Student: The target is an endoribonuclease, with this sequence: MPTNITQNTTTDSFPPAGHYSHSVTAGGFVFISGQLPVTTNGERKADASFEEQTRLALQNVDACLAGAGVSRQHLVSVRVYVTDINQWPTFNRIYGEWIGDSRPARAVAGVAELHYGFAVEIEAIALAQQV

The starting design is a 77-residue minibinder: SLVDEFEKKYKKFELTKEEKEKITNQFQFFAEDNSDLDKEDYDKEGEAQSKQLAKYMKKKYEKRLAKKGKKKGKKNQ

Predicted starting complex, target first:
Amino acid sequence: MPTNITQNTTTDSFPPAGHYSHSVTAGGFVFISGQLPVTTNGERKADASFEEQTRLALQNVDACLAGAGVSRQHLVSVRVYVTDINQWPTFNRIYGEWIGDSRPARAVAGVAELHYGFAVEIEAIALAQQV
Amino acid sequence: SLVDEFEKKYKKFELTKEEKEKITNQFQFFAEDNSDLDKEDYDKEGEAQSKQLAKYMKKKYEKRLAKKGKKKGKKNQ
Repeated sequence: MPTNITQNTTTDSFPPAGHYSHSVTAGGFVFISGQLPVTTNGERKADASFEEQTRLALQNVDACLAGAGVSRQHLVSVRVYVTDINQWPTFNRIYGEWIGDSRPARAVAGVAELHYGFAVEIEAIALAQQV
Repeated sequence: SLVDEFEKKYKKFELTKEEKEKITNQFQFFAEDNSDLDKEDYDKEGEAQSKQLAKYMKKKYEKRLAKKGKKKGKKNQ
């Protein structure tokens, strides 16, 4: 492991099931892996409403942020992938409630499909805080 | 199975029923995502996955000990 890269894990989210970490701290930033609407015990909420999936994905981003010692106020970038772009107004309302007064960089894009049939995936970058 | 091997190798974590379910589910994701690997590569990736999962379960175990012991800390297992 290179000395300037820290791989972070939180027990407040489902453990990573692949070649990735919940988040990685490097260069003064925290890179949050794309979060899917998976519960802490591994239940895939792909059949839930778009709203439920969005709230769960954002909750998983929160768990990863906390596991890296940061919070939503430290977000500098949020990237969102949805399988139905017509859900933009619903996403935007939920995201607005979640992000509050912060204004990180943001992209919301429609994609053909997401792993396991999910409706939404969210990745993010935050400014790292003291170790 | 990877699950059985994990539970045997990491018995010291005294996994709860909920934690065993998480392990089973996590290896199920692994099996689905790596179904096209030959046996050698599958075993190699499975070991890497097991090590990552062990770090996770060690954290959960340490949290259980701290919550149960009132203080202490103590210790290292």

Tutor: All the structures and binding outcomes we discuss are computed predictions, and none comes from an experiment.

Student: Compared with the starting design, does the binder mutation Gln49→His improve binding?

Tutor: No, predicted binding declines. Position 49 is in helix 3, but neither version can be placed reliably on the target, so there are no contacts to explain the drop. The starting sequence remains our working design.

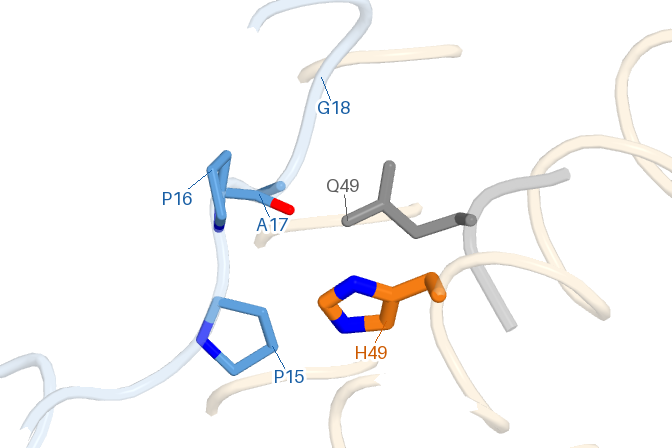
Binder Gln49→His, with the old side chain in gray, the new one in orange, and target Pro15, Pro16, Ala17 and Gly18 in blue. Throughout, dashed lines are the polar contacts of just the one model drawn; the description keeps to bonds found in a majority of the models.

Student: What does Glu45→Asn do to binding?

Tutor: Nothing notable; predicted binding holds steady. The neutral asparagine in helix 3 rests against target His19, but the working design's placement is too uncertain for a comparison of contacts. Glu45 stays.

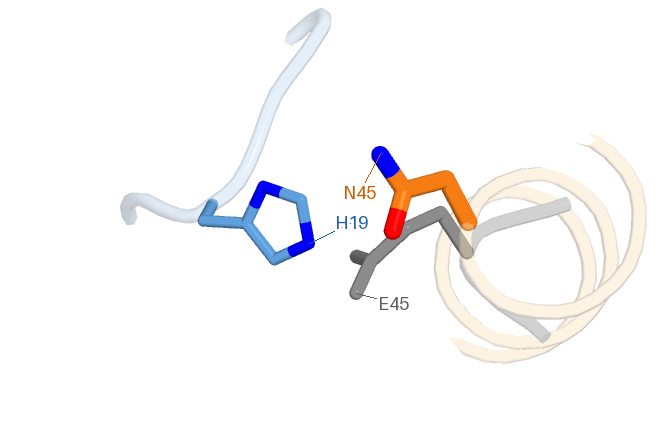
Binder Glu45→Asn beside target His19.

Student: What is your verdict on Gln26→Tyr?

Tutor: Very favourable; predicted binding goes up sharply. Where the binder had no dependable placement, this helix 2 tyrosine now lies against target Phe14, Pro15 and Ala17 and hydrogen-bonds to the backbone of Pro16. Aromatic rings suit proline and phenylalanine surfaces, so tyrosine probably anchors the helix on this loop in a way that flexible, polar glutamine cannot. Tyr26 joins the working design.

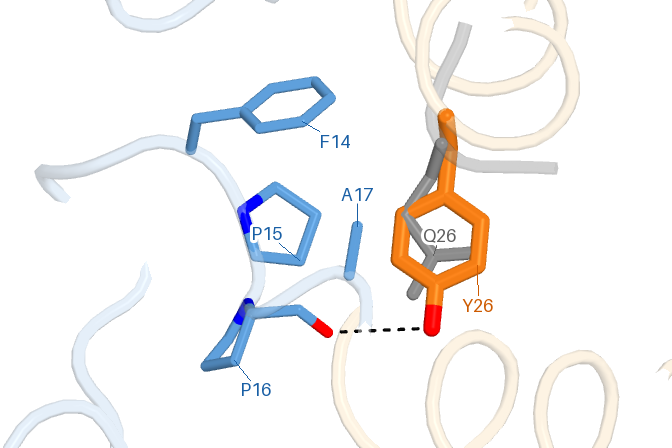
Binder Gln26→Tyr with target Phe14, Pro15, Pro16 and Ala17.

Student: How does the Lys63→Asn variant rank against the working design?

Tutor: Level with it in predicted binding. The helix 3 lysine hydrogen-bonds to target Thr11, which the shorter asparagine only grazes. Meanwhile, binder Glu45 gains contact with target His19. Either the hydrogen bond is worth little or the changes offset each other. We keep Lys63.

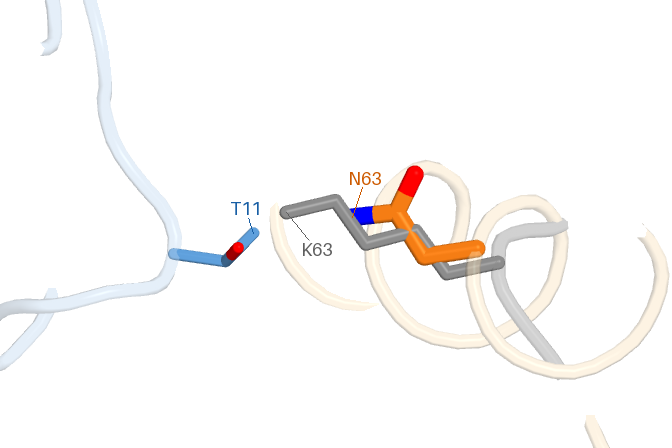
Binder Lys63→Asn near target Thr11.

Student: Does Glu19→Asp improve on the working design?

Tutor: Yes, modelled binding improves. Neither acid makes a lasting contact with the target from this helix 2 position, and binder Lys22 loses its packing against target Phe14 and Pro15. The contacts do not explain the gain. Asp19 is carried forward.

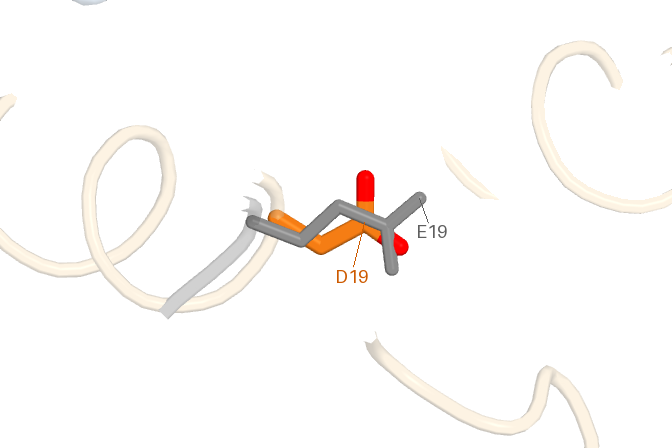
Binder Glu19→Asp, with no target residue close enough to be drawn.

Student: What happens to binding with Phe29→Ile?

Tutor: It is predicted to hold steady. From helix 2, phenylalanine reaches target Phe14, Ala17, Val38, Gly42, Arg44 and Tyr116. Isoleucine retains only Phe14, while binder Asp33 gains packing against target Tyr116. A smaller hydrophobic side chain seems sufficient, perhaps helped by that neighbouring contact. Phe29 stays.

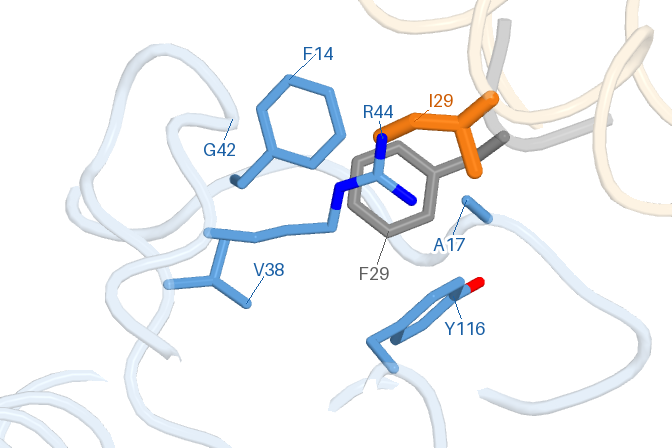
Binder Phe29→Ile among target Phe14, Ala17, Val38, Gly42, Arg44 and Tyr116.

Student: How would you judge Glu32→Asp?

Tutor: Favourably; computed binding goes up. Both acids form a salt bridge from helix 2 to target Arg44. Aspartate is one carbon shorter and may give up less freedom in making that pair, though the contacts alone do not distinguish them. The working design takes Asp32.

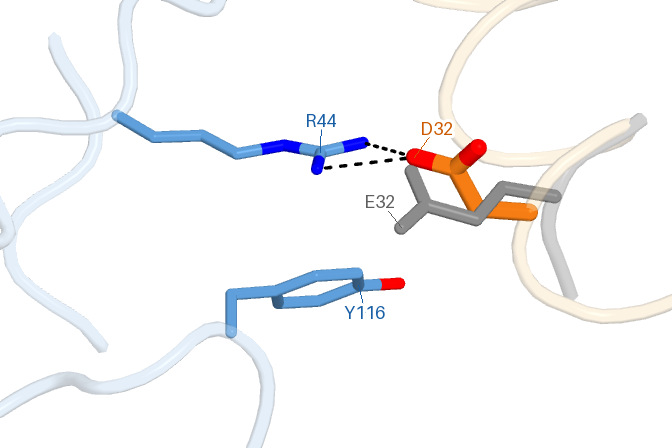
Binder Glu32→Asp with target Arg44 and Tyr116.

Student: Where does Phe29→Asp rank against the working design?

Tutor: Far below it in predicted binding. Phenylalanine covers the patch around target Phe14, Val38 and Tyr116, whereas with aspartate the binder has no reliable placement at all. Although target Arg44 is nearby, burying a charge against this largely nonpolar surface is probably costly. We retain Phe29.

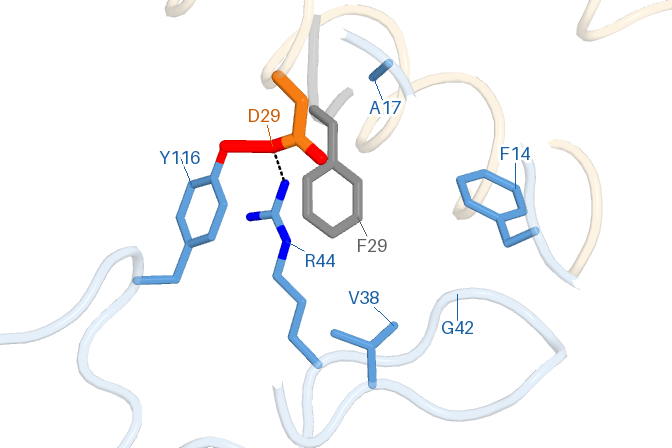
Binder Phe29→Asp among target Phe14, Ala17, Val38, Gly42, Arg44 and Tyr116.

Student: Is binding any better with Lys22→Ile?

Tutor: Yes, it is predicted to improve. The helix 2 lysine hydrogen-bonds to the backbone of target Thr40 and leans on Asn41. Isoleucine gives up that bond, keeps Asn41 and adds target Phe14 and Pro15, while binder Phe29 loses touch with target Gly42. Extra hydrophobic packing on the rings that binder Tyr26 also contacts likely outweighs those losses. Ile22 is adopted.

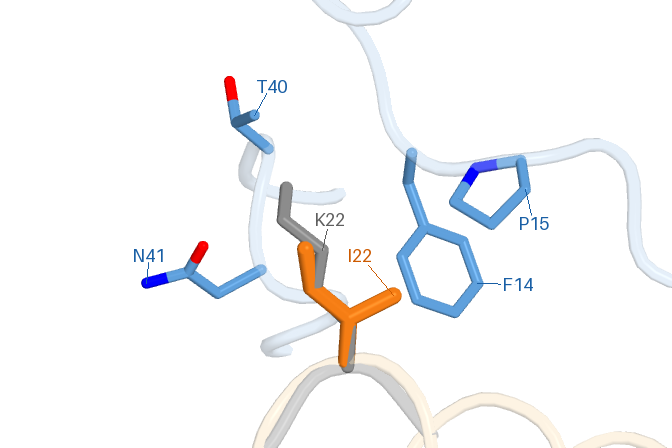
Binder Lys22→Ile with target Phe14, Pro15, Thr40 and Asn41.

Student: What effect does Glu21→Gln have?

Tutor: Little; expected binding is about the same. Glutamate in helix 2 rests on target Asn41, and glutamine only brushes it. Neither the charge nor that contact appears to matter much, and Glu21 stays.

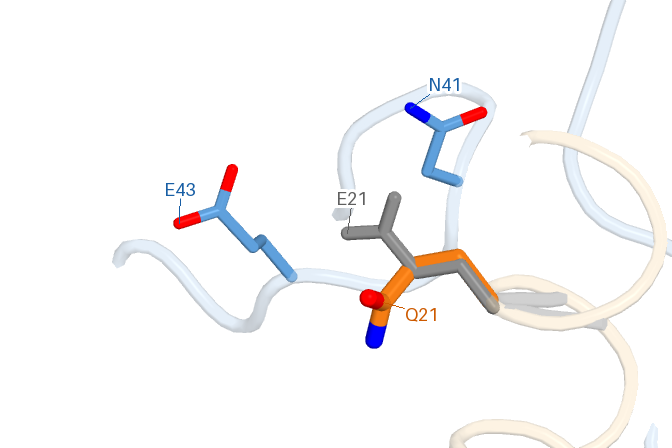
Binder Glu21→Gln near target Asn41 and Glu43.

Student: And your verdict on Glu21→Asn?

Tutor: Neutral; predicted binding is flat. The shorter amide also makes only glancing contact with target Asn41, and binder Lys63 picks up a hydrogen bond to target Thr11. Position 21 looks tolerant of these polar replacements, and the working design is unchanged.

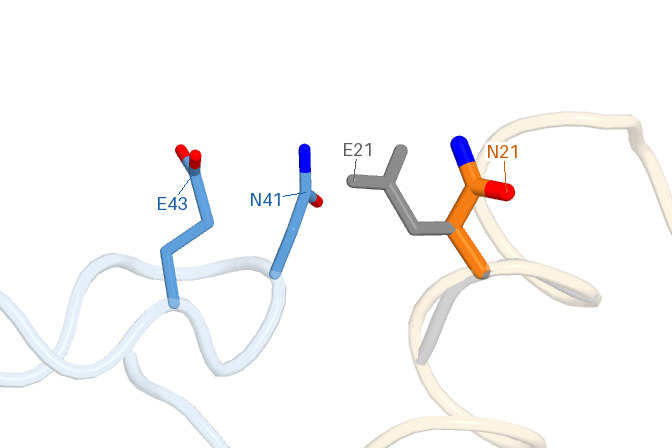
Binder Glu21→Asn near target Asn41 and Glu43.

Student: How does Asp33→Asn compare with the working design?

Tutor: The two are level in computed binding. Both side chains hydrogen-bond from helix 2 to target His115 and Tyr116, although asparagine loses the packing against Tyr116. An amide preserves the bonds, which suggests that the negative charge is dispensable here. Asp33 remains.

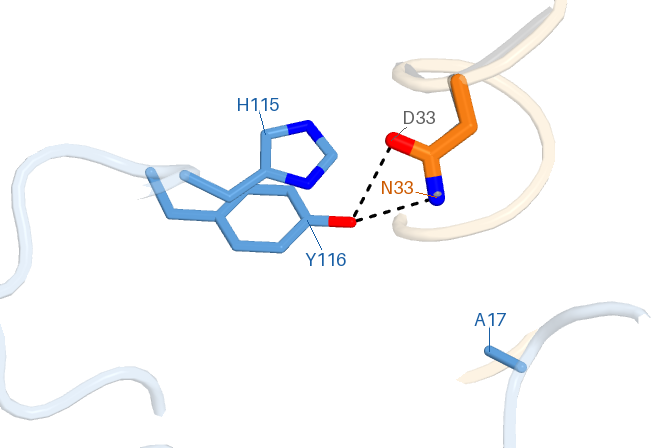
Binder Asp33→Asn with target Ala17, His115 and Tyr116.

Student: Does Asp32→Arg improve binding?

Tutor: No, predicted binding declines. The salt bridge to target Arg44 gives way to two positive charges close together. The new arginine does lie against target Tyr116, but that apparently cannot make up for turning attraction into repulsion. We keep Asp32.

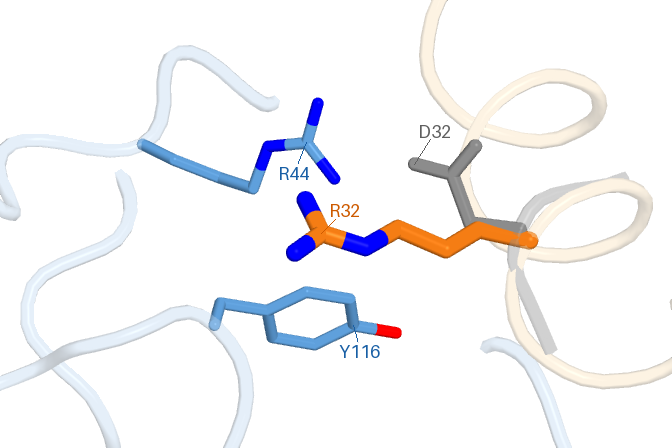
Binder Asp32→Arg with target Arg44 and Tyr116.

Student: What does Ile22→Val do?

Tutor: Nothing notable to modelled binding. Valine touches the same target residues as isoleucine: Phe14, Pro15 and Asn41. A branched hydrophobic side chain seems to serve with or without the extra carbon. Ile22 stays.

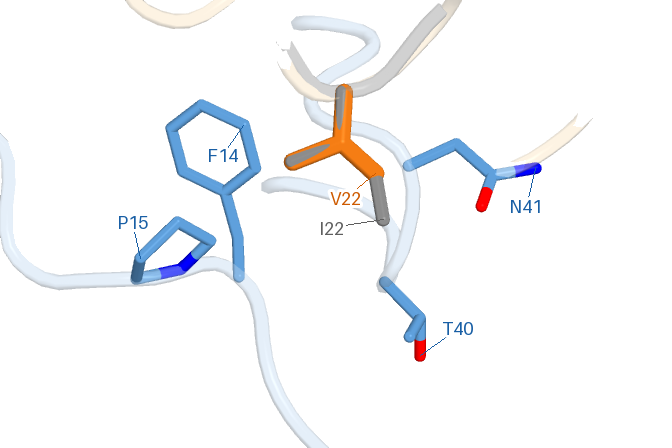
Binder Ile22→Val with target Phe14, Pro15, Thr40 and Asn41.

Student: What verdict does Phe29→Gly get?

Tutor: Unfavourable; predicted binding goes down. The ring contacts target Phe14, Ala17, Val38, Arg44 and Tyr116, while glycine scarcely reaches the last two. Removing the side chain probably leaves the patch uncovered and may loosen helix 2. Taken with isoleucine and aspartate, this suggests that the position needs nonpolar bulk, though not necessarily a ring. Phe29 is retained.

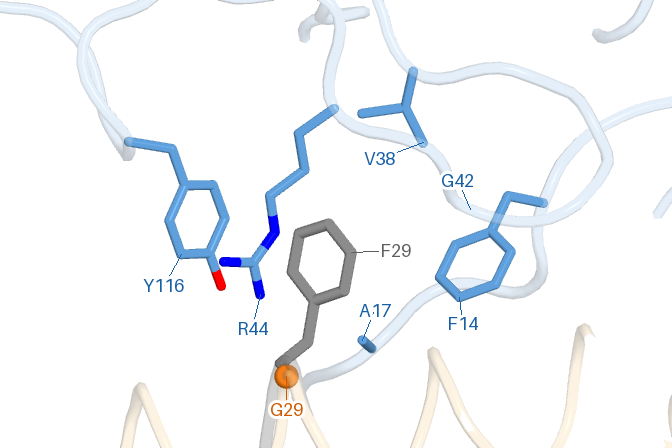
Binder Phe29→Gly among target Phe14, Ala17, Val38, Gly42, Arg44 and Tyr116.

Student: Where would you place the Lys59→Thr variant?

Tutor: Alongside the working design in predicted binding. Threonine preserves this helix 3 position's packing against target Thr11 but loses lysine's hydrogen bond to the backbone of Thr9. Binder Lys63 also trades its salt bridge with target Asp12 for a hydrogen bond to Thr11. These polar contacts seem able to rearrange at little cost. Lys59 stays.

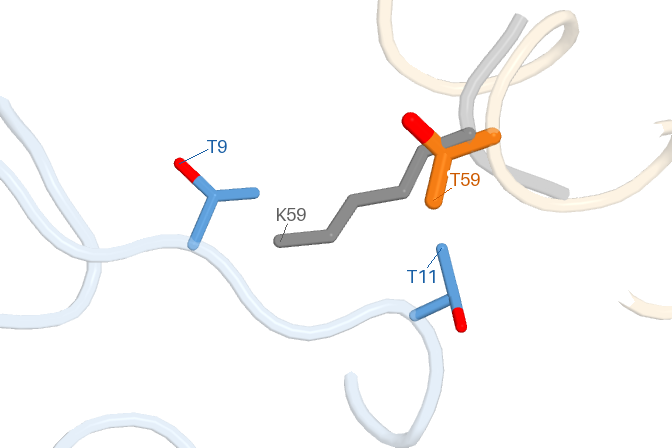
Binder Lys59→Thr beside target Thr9 and Thr11.

Student: Does the Tyr56→Phe variant bind better than the working design?

Tutor: No, the two are predicted to be on a par. The helix 3 tyrosine sits against target Thr11 and Pro15 and hydrogen-bonds to the backbones of Thr11 and Ser13. Phenylalanine lacks the hydroxyl and loses those bonds, but keeps the packing and extends it to target Thr9. Binder Gln52 also loses its bonds to the target backbone at Pro16 and Gly18. The ring may matter more than the hydrogen bonds. We keep Tyr56.

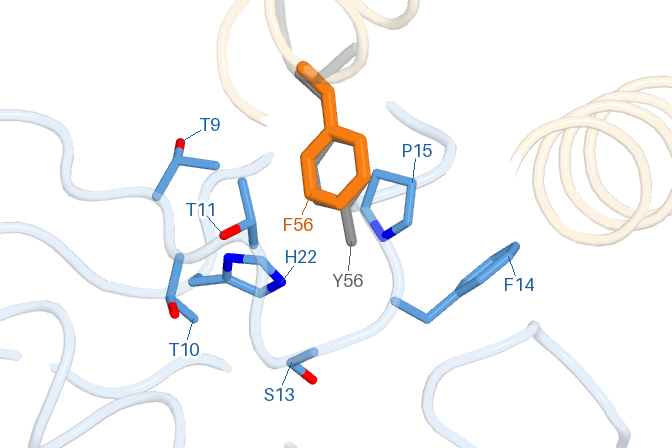
Binder Tyr56→Phe with target residues including Thr9, Thr11, Ser13 and Pro15.

Student: How does Gln52→Met affect binding?

Tutor: Computed binding holds steady. Glutamine in helix 3 hydrogen-bonds to the backbones of target Pro16 and Gly18, and methionine makes no persistent contact. Such bonds may bring little net benefit because the same groups can otherwise bond to water. Gln52 remains.

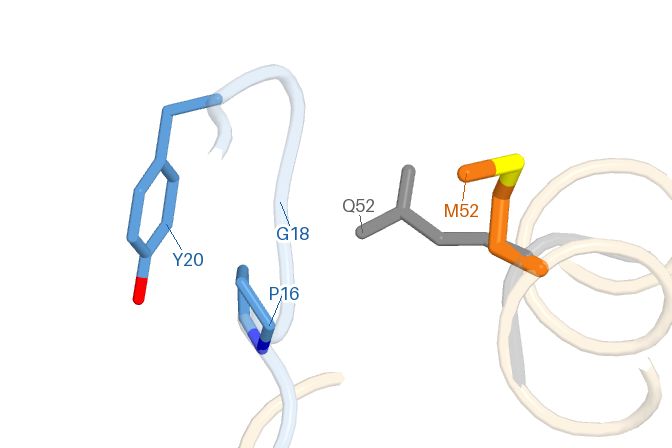
Binder Gln52→Met near target Pro16, Gly18 and Tyr20.

Student: How should Tyr56→Trp be ranked?

Tutor: Level with the working design in expected binding. Tryptophan keeps the packing against target Thr11 and Pro15, adds Thr9, and bonds to the backbone of Thr10 instead of Thr11 and Ser13. All three aromatic residues fare alike, so this loop seems to accommodate different rings. Tyr56 stays.

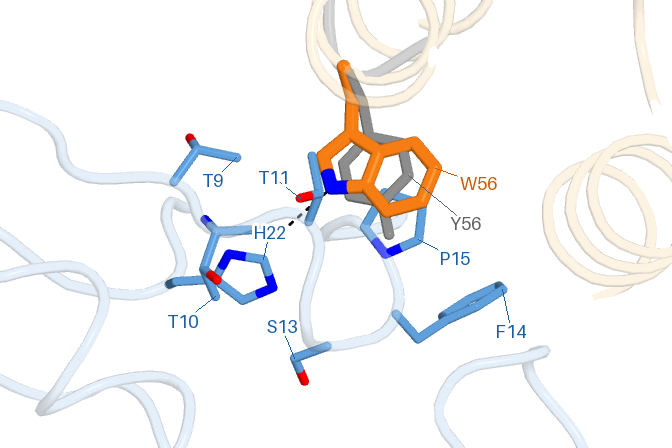
Binder Tyr56→Trp with target residues including Thr9, Thr10, Thr11, Ser13 and Pro15.

Student: Which design comes out best overall?

Tutor: The one combining Glu19→Asp, Lys22→Ile, Gln26→Tyr and Glu32→Asp, all in helix 2. It is predicted to bind far better than the start, and its interface is modelled with confidence.

Its sequence is: SLVDEFEKKYKKFELTKEDKEIITNYFQFFADDNSDLDKEDYDKEGEAQSKQLAKYMKKKYEKRLAKKGKKKGKKNQ

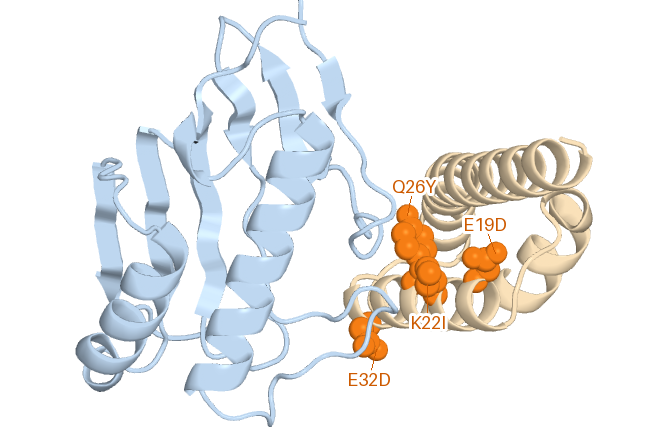
The whole final complex, with the target in pale blue, the binder in pale orange, and side chains that differ from the start as orange spheres.

Student: So what does this target want from a binder?

Tutor: The predictions favour a hydrophobic helix face laid against the target's loops, centred on its Phe14 and Pro15. On the binder, that means isoleucine or valine at 22, a sizeable nonpolar residue such as phenylalanine or isoleucine at 29, and tyrosine at 26, which brings the largest predicted gain. Beside that face, they favour an acid at 32 to pair with target Arg44, with aspartate ahead of glutamate. Binder position 33 can reach target His115 and Tyr116 with either aspartate or asparagine. Aspartate is also preferred at binder position 19, for reasons the contacts leave open.

Helix 3 lines the target loop from Thr9 to His19 and is mostly more forgiving. Binder position 56 accepts tyrosine, phenylalanine or tryptophan, and the individual replacements at 45, 52, 59 and 63 change little. Histidine at 49 is disfavoured, though only assessed in a design with no reliable placement. The clearest things to avoid, according to the predictions, are a positive charge at binder position 32, removal of the side chain at 29 and, above all, aspartate at 29.